# An antibody Fv against a DUF1825 domain-containing protein

The target was a DUF1825 domain-containing protein. Its site was almost entirely helical, with hydrophobic side chains interspersed among polar and charged ones.

Target sequence: MSFFQSELVRGDIQEMIELQQFCFRSAMNFVLLNDERKLDYIDKLELLIEKQKLFHFRIKLSEDPEAKSVLESMKQGIVMLGATPDMTIEEMFDELLEKVVVMRQQLEAKG

Starting Fv: VH: EVQLVESGGGLVQPGGSLRLSCAASGFTFLLFFSTWVRQAPGKGLEWVSVISNLGGTDYADSVKGRFTISRHNSKNTLFLQMNSLRAEDTAVYYCARGSFLLGAPVWGQGTTVTVSS VL: DIQMTQSPSSLSASVGDRVTITCRASQSIGFMLNWYQQKPGKAPKLLIFAASARMTGAPSRFSGSGSGTDFTLTISSLQPEDFATYYCQQNLIFPRSTFGQGTKLEIK

The two are predicted to dock like this:
Amino acid sequence: MSFFQSELVRGDIQEMIELQQFCFRSAMNFVLLNDERKLDYIDKLELLIEKQKLFHFRIKLSEDPEAKSVLESMKQGIVMLGATPDMTIEEMFDELLEKVVVMRQQLEAKG
Amino acid sequence: EVQLVESGGGLVQPGGSLRLSCAASGFTFLLFFSTWVRQAPGKGLEWVSVISNLGGTDYADSVKGRFTISRHNSKNTLFLQMNSLRAEDTAVYYCARGSFLLGAPVWGQGTTVTVSS
Amino acid sequence: DIQMTQSPSSLSASVGDRVTITCRASQSIGFMLNWYQQKPGKAPKLLIFAASARMTGAPSRFSGSGSGTDFTLTISSLQPEDFATYYCQQNLIFPRSTFGQGTKLEIK
Repeated sequence: MSFFQSELVRGDIQEMIELQQFCFRSAMNFVLLNDERKLDYIDKLELLIEKQKLFHFRIKLSEDPEAKSVLESMKQGIVMLGATPDMTIEEMFDELLEKVVVMRQQLEAKG
Repeated sequence: EVQLVESGGGLVQPGGSLRLSCAASGFTFLLFFSTWVRQAPGKGLEWVSVISNLGGTDYADSVKGRFTISRHNSKNTLFLQMNSLRAEDTAVYYCARGSFLLGAPVWGQGTTVTVSS
Repeated sequence: DIQMTQSPSSLSASVGDRVTITCRASQSIGFMLNWYQQKPGKAPKLLIFAASARMTGAPSRFSGSGSGTDFTLTISSLQPEDFATYYCQQNLIFPRSTFGQGTKLEIK
């Protein structure tokens, strides 16, 4: 019954972990990447942000008390780390997706 | 090799100030947060401050009002301004960077701050 | 604040032993738990993130498990280079990402 112990949720977590690991390795070496690999990084980063947004939505819809407690802690962290004191988790992900759009446009304009 | 490099540590008297910097080579700041973590001699790790890519900041209670974290995105540099230093601020200060789910997988080598008469 | 409590605070073991270290959070942190290894004079090195995912390059003898409040780091067959201090850290999106007090693993 625990949200975090369900096979579907753990599968989603594993996918996000793999994407995040790829994105972090690529970000560490970004200057060395050719344009194709930079675009691939940007594509994977966008996918990662979208999956995190979807996962947050699943937590939000869960009736599991543990999931609700974790959601409240995430909200507190986002408020403290966001650009404005009223930023929601959804707004934070949308801001990040907008930054990815700008990155893609800048890279494509060079090429 | 991607590396975080801290600088600015040293010996300072109580009440003094220091400014630590952390420069990164070889990656961009997009979508990551940056942190300072310290370790007093013989003690465990203590989270000091965090700044997000969106500009939000937070501080440990023990340093609030005395320390200021900032970053210069165009120069890929993180700063920690430390004022009103106390003996208990003596520690190795590490900068670290990570994401929401990874925490801090990249750390610098540390810079030592000694606050002593 | 979320308090992280490690057990034991120190542990003596021999090369080849199976070792377990536990970490307990004062409230649920889901899967948002990291394990670090630190050798004297060195920066901490992230081994395990998201409770159970090994960092690229981390030896397969290290494994993490747990969710919610109770987490375990296991070293399946201890090697000489594994003698170090191990820290857990909660990394839930929260203003204060806190560390456990550490577990020092020593040669017996």

Every structure described here was computed, and every effect reflects a prediction about the interface rather than a measurement. Binder residues are marked heavy or light and numbered sequentially along each chain, not by an antibody scheme. Each round was compared with the reference, the best design up to that point.

## CDR-H1 and CDR-L1

Round 1 made heavy F32→L / heavy G56→P / light F31→R. Heavy F32 had rested on target F24, heavy G56 had shared a backbone hydrogen bond with target L81, and light F31 had sat against target F4, I13 and F55. The modelled interaction got much weaker, and the Fv could not be placed reliably. A charge in a hydrophobic patch and a proline in a hydrogen-bonded backbone were both plausible causes.

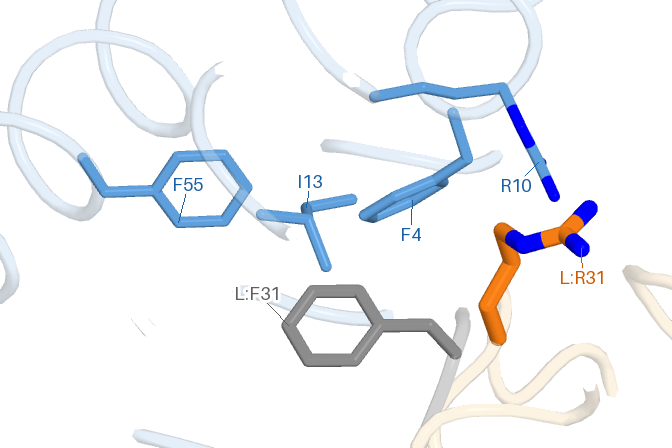
Light F31→R is laid onto the earlier pose near target F4, R10, I13 and F55, with the old side chain gray, the new one orange and target residues blue. Throughout, dashed lines are the polar contacts of just the one model drawn; the description keeps to bonds found in a majority of the models.

Round 2 made heavy L30→F / heavy F100→Y / light S28→P. Heavy L30 had contacted target L45, K99 and M103, heavy F100 had grazed target I78, and light S28 had hydrogen-bonded to target E66. The set was predicted to be damaging, and its pose was uncertain. Losing the serine hydroxyl may have contributed, as may the added bulk in the heavy chain.

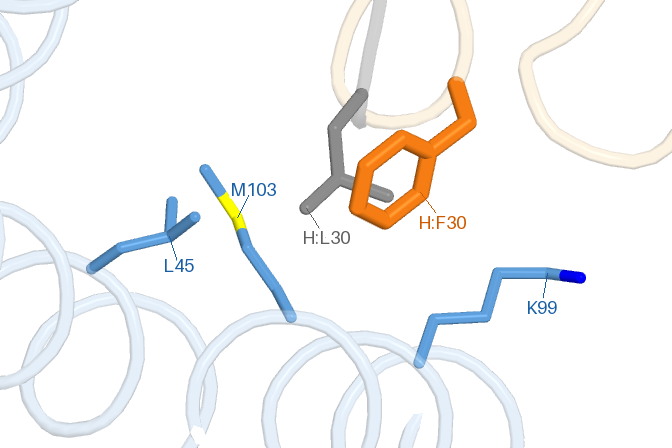
Heavy L30→F is shown with target L45, K99 and M103.

Round 3 combined heavy L30→E / heavy F100→W / light F31→K, replacing side chains that had faced target L45, I78 and the F4 patch, respectively. A much weaker modelled interaction followed, with no dependable pose. As in round 1, charges had replaced nonpolar contacts, and the cost of stripping water from them was one possible explanation.

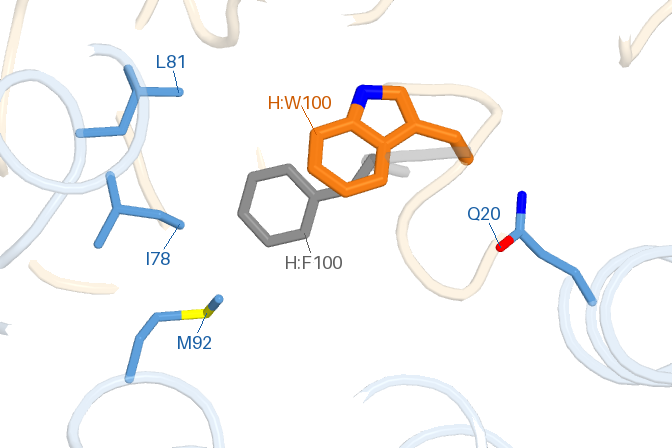
Heavy F100→W is laid onto the earlier pose beside target Q20, I78, L81 and M92.

## CDR-H3 and the light-chain loops

In round 4 the edits were heavy G98→N / heavy F100→L / light L92→Q. The glycine had made no lasting contact, the phenylalanine had brushed target I78, and the leucine had lain against target V70 and S73. Together they were predicted to be severely damaging. No new contacts could be assigned. Replacing glycine might have reshaped CDR-H3, while polar glutamine might have suited target V70 less well than leucine.

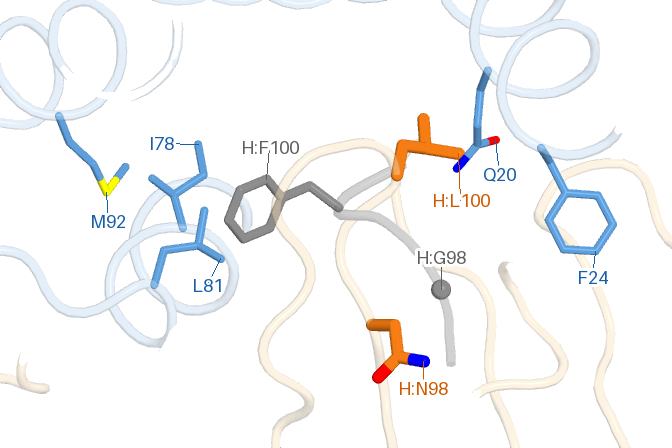
Heavy F100→L / heavy G98→N are shown with target Q20, F24, I78, L81 and M92.

Round 5 made light G30→I / light A50→Y / light M55→S. Light G30 had skimmed target F4 and V70, light A50 had pressed against target I17, and light M55 had just reached target Q21. The modelled interaction became far weaker and the placement unreliable. Small residues close to the target had grown considerably, so crowding was a reasonable guess, though no edit was isolated.

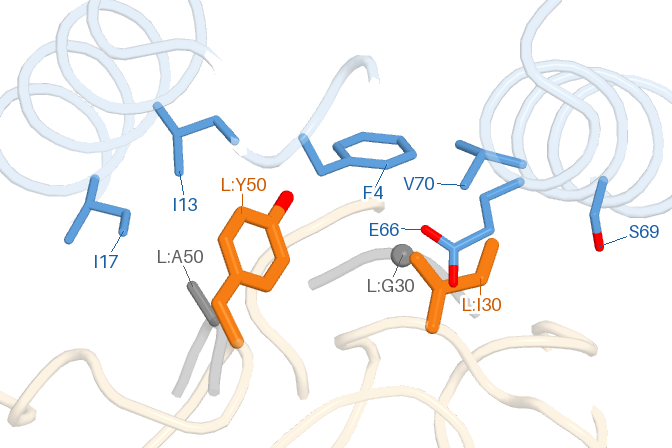
Light G30→I / light A50→Y appear with target F4, I13, I17, E66 and V70.

## CDR-H2 and CDR-L1

Round 6 tested heavy S52→L alone. The serine had nestled against target L81 and hydrogen-bonded to its backbone. This edit was predicted to be highly damaging and left no trustworthy pose. Leucine is larger and has no hydroxyl, which suggested that the position needed the hydrogen bond, a small side chain, or both.

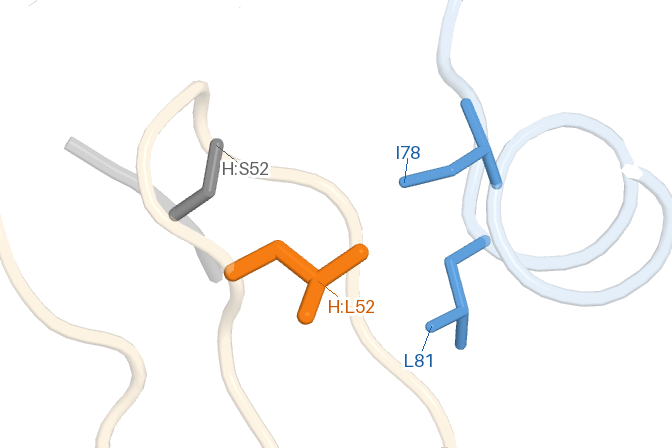
Heavy S52→L is shown beside target I78 and L81.

Round 7 made light S28→Y, at the serine that had touched and hydrogen-bonded to target E66. The modelled interaction got much weaker, and the new contacts were unresolved. Tyrosine keeps a hydroxyl but holds it at the far end of a ring, probably too far out to reproduce serine's close fit to the carboxylate.

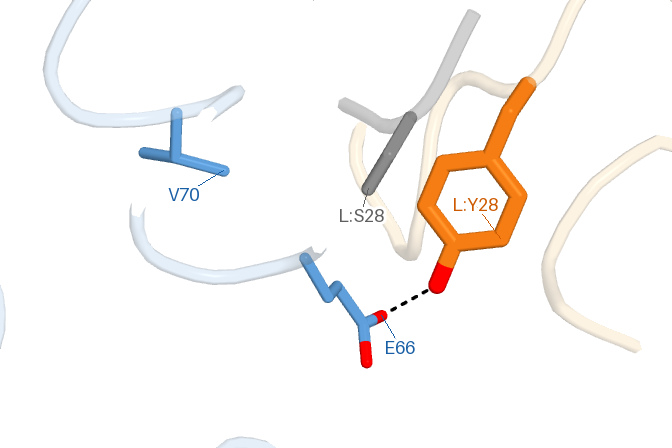
Light S28→Y is shown beside target E66 and V70.

Round 8 brought together heavy G56→Y / light S28→T / light F31→Y. The old residues had engaged the target's L81 backbone, E66, and the patch of F4, I13 and F55, respectively. The prediction was of severe damage, without a settled pose. Both light-chain edits were chemically modest, but their effects could not be separated from that of replacing a flexible glycine with a large aromatic residue.

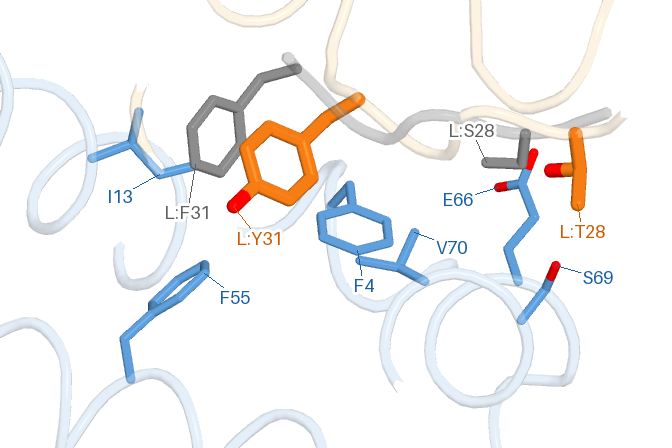
Light F31→Y / light S28→T appear with target F4, I13, F55, E66 and V70.

Round 9 changed light I29→K, where isoleucine had made only glancing contact with target V70. The modelled interaction weakened, and the pose became uncertain. So slight a contact did not explain the loss. This CDR-L1 position often points inward to support the loop, a role that a charged lysine would probably fill poorly.

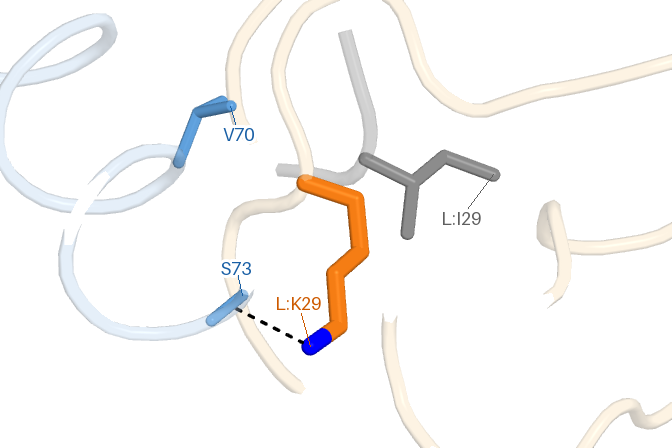
Light I29→K is shown with target V70 and S73.

Round 10 made heavy S52→P, again at the serine bonded to the backbone of target L81. It was predicted to be very damaging, with no reliable placement. Proline and leucine differ greatly in shape but both lack a hydroxyl, which supported a role for the hydrogen bond. Proline may also have distorted the loop.

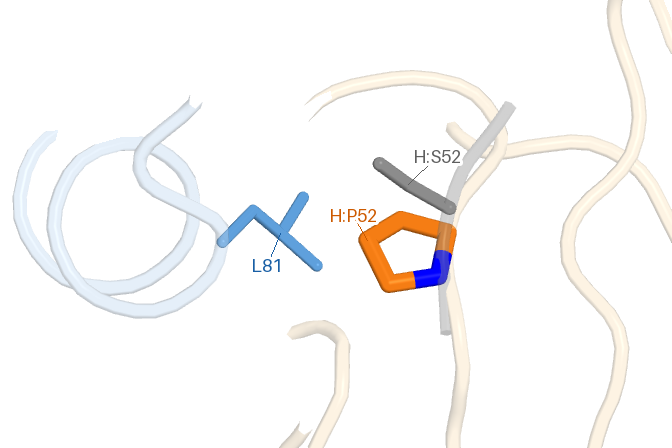
Heavy S52→P is shown next to target L81.

## CDR-L3 and the heavy-chain loops

Round 11 made heavy L31→I / heavy G56→I / light I93→L. Heavy L31 had contacted target L45, I49 and L96, heavy G56 had bonded to the backbone of target L81, and light I93 had grazed target S73 and G77. The modelled interaction was far weaker, and no pose could be trusted. Since the other edits only exchanged isomers, a branched residue in place of glycine was the likeliest cause, though an unproven one.

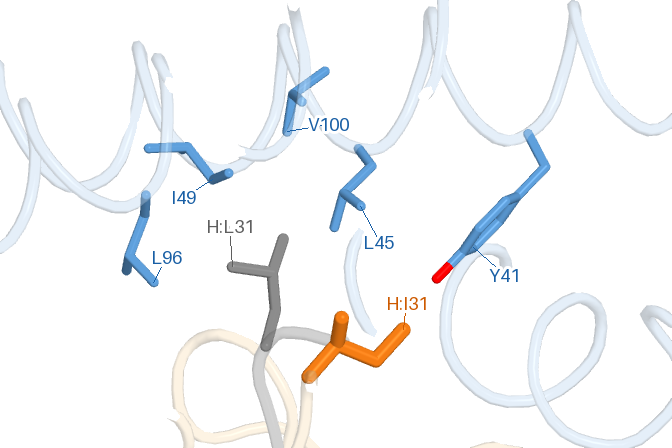
Heavy L31→I is laid onto the earlier pose among target Y41, L45, I49, L96 and V100.

Round 12 tested light F94→P, where the ring had only brushed target Q76 and G77. The modelled interaction got stronger, and this design became the reference. The proline made just a faint contact with target L81, too little to explain the gain. Sitting beside light P95, it may have stiffened CDR-L3 in a useful shape. Heavy-chain contacts also shifted in the new model, with heavy L31 and F32 no longer steadily engaged.

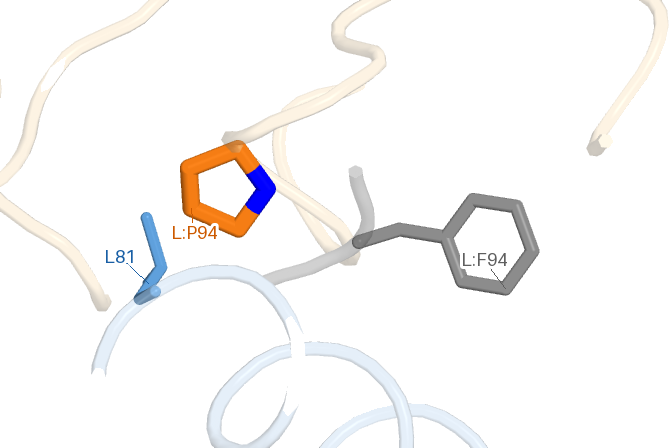
Light F94→P is shown near target L81, with the old binder laid onto the new pose.

Round 13 made heavy F32→L / heavy F100→V / heavy L101→F. In the reference, heavy F32 had no persistent partner, heavy F100 lay against target I78 and M92, and heavy L101 met target M16 and Q52. The set was predicted to be tolerated, with about the same result as the reference, and was not kept. Heavy L32 reached target L96, heavy V100 skimmed target Q52, M92 and L96, and heavy F101 settled against target Q20, L45, L48 and Q52. Heavy S99 lost its hydrogen bond to target Q20. New hydrophobic packing appeared to balance what was given up.

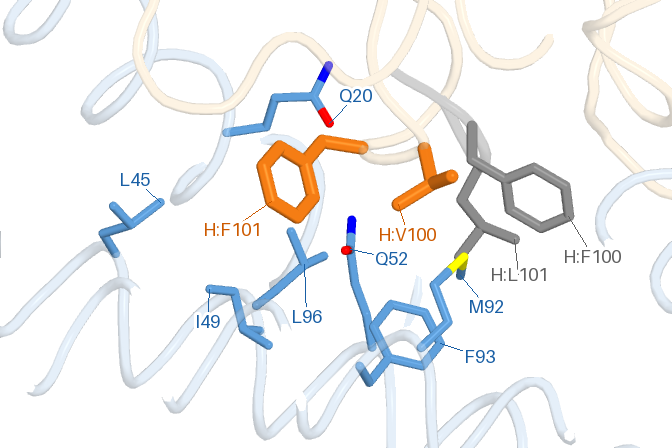
Heavy L101→F / heavy F100→V appear with target Q20, L45, Q52, M92 and L96, with the old binder laid onto the new pose.

Round 14 combined heavy G56→A / heavy S99→Y / heavy V106→A. Heavy G56 by then lay only loosely along target M80 to A83, heavy S99 hydrogen-bonded to target Q20, and heavy V106 leaned on target F24. Severe damage was predicted, and the pose was unresolved. Restricting the CDR-H2 backbone, crowding target Q20 and thinning the cover over target F24 could each have contributed.

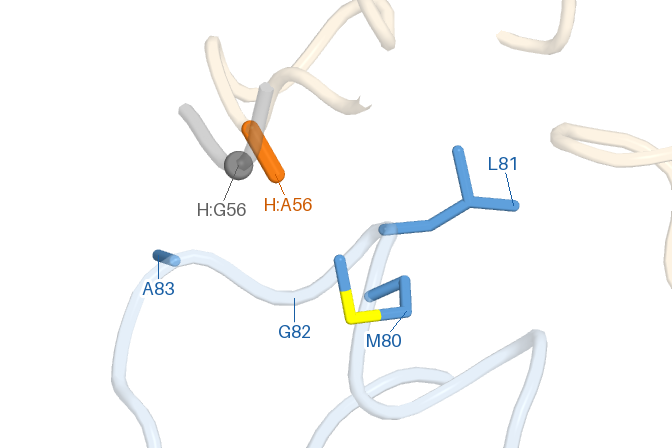
Heavy G56→A is shown with target M80, L81, G82 and A83.

## Around the target helix from I13 to V31

Round 15 made heavy T28→N / heavy F29→Y / heavy L31→F. The threonine had just reached target A27, and the other residues had no consistent contact in the reference. The combination was predicted to be strongly advantageous and became the new reference, retaining light P94. Heavy N28 formed a backbone-to-backbone hydrogen bond with target A27, hydrogen-bonded to target Y41, and fitted against target A27, F30 and Y41. Heavy F31 covered target Q20, C23, F24 and A27. Heavy Y29 found no steady partner, and heavy L30 lost touch with target M103. Polar anchoring beside a broad aromatic contact probably seated CDR-H1 better, although the credit belonged to the set as a whole.

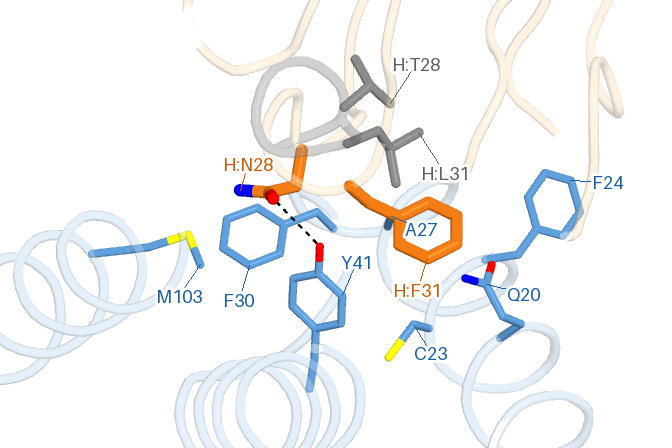
Heavy T28→N / heavy L31→F appear with target Q20, C23, F24, A27, F30 and Y41.

Round 16 made heavy S99→P / heavy F100→L / light G30→F. The serine had hydrogen-bonded to target Q20, the phenylalanine had rested on target Q52, and the glycine had skimmed target F4, E66 and V70. The modelled interaction got much weaker, leaving no dependable pose. Proline may have bent CDR-H3 as well as removing the hydroxyl, and bulk at light position 30 may have caused crowding, as suspected in round 5.

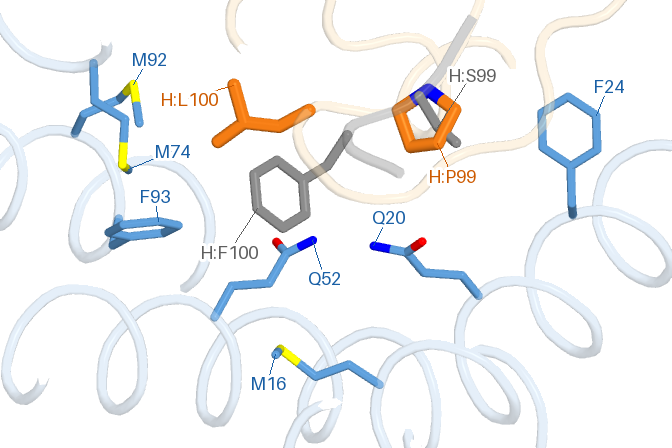
Heavy F100→L / heavy S99→P appear with target M16, Q20, F24, Q52 and M92.

Round 17 tested light A53→Y, where the alanine had sat against target I17. The edit was predicted to be highly damaging. The tyrosine kept that contact and also touched and hydrogen-bonded to target Q14. Elsewhere, heavy F32 gained target L96, heavy L102 gained target I17, and the light G68 backbone bonded to target E66. However, heavy F27 lost target M28, and heavy L30 lost target L45 and K99. The larger side chain may have tilted the Fv, gaining local contacts at the expense of CDR-H1 packing.

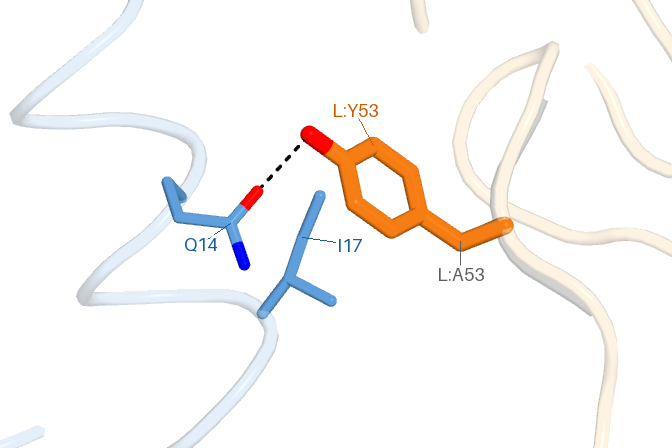
Light A53→Y is shown with target Q14 and I17.

## The whole interface

The best design came from round 15 and carried heavy T28→N / heavy F29→Y / heavy L31→F / light F94→P. Its modelled interaction was much stronger than that of the starting Fv, and its interface was predicted with confidence.

Final Fv: VH: EVQLVESGGGLVQPGGSLRLSCAASGFNYLFFFSTWVRQAPGKGLEWVSVISNLGGTDYADSVKGRFTISRHNSKNTLFLQMNSLRAEDTAVYYCARGSFLLGAPVWGQGTTVTVSS VL: DIQMTQSPSSLSASVGDRVTITCRASQSIGFMLNWYQQKPGKAPKLLIFAASARMTGAPSRFSGSGSGTDFTLTISSLQPEDFATYYCQQNLIPPRSTFGQGTKLEIK

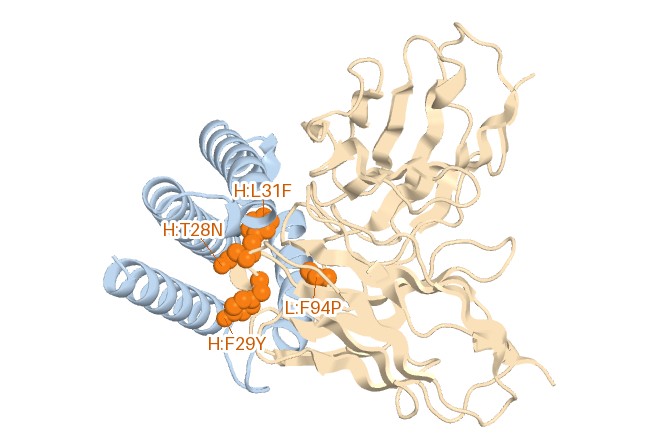
The final complex is shown with the target pale blue, the binder pale orange and the side chains that differ from the start as orange spheres.

The predictions favored broad hydrophobic coverage of the target's helices. Heavy F31, F32, L102, P105 and V106 gathered around target F24, while heavy L30 met target L45, K99 and V100. Light F31 covered target F4, I13 and F55, and light L92 lay against target V70, S73 and M74. In CDR-H1, heavy N28, Y29 and F31 were favored as a group, and in CDR-L3 proline was preferred to phenylalanine at light position 94.

Single edits supported small hydrogen-bonding side chains at heavy S52 and light S28, facing the target's L81 backbone and E66, along with a small residue at light A53 and a nonpolar one at light I29. The case for keeping heavy G56, heavy S99 and light G30 was less direct, since they changed only alongside other residues. Heavy positions 32, 100 and 101 tolerated one joint exchange of hydrophobic side chains. Overall, the predictions argued against putting charges at nonpolar positions and against enlarging small residues close to the target, even where the larger side chain made new contacts.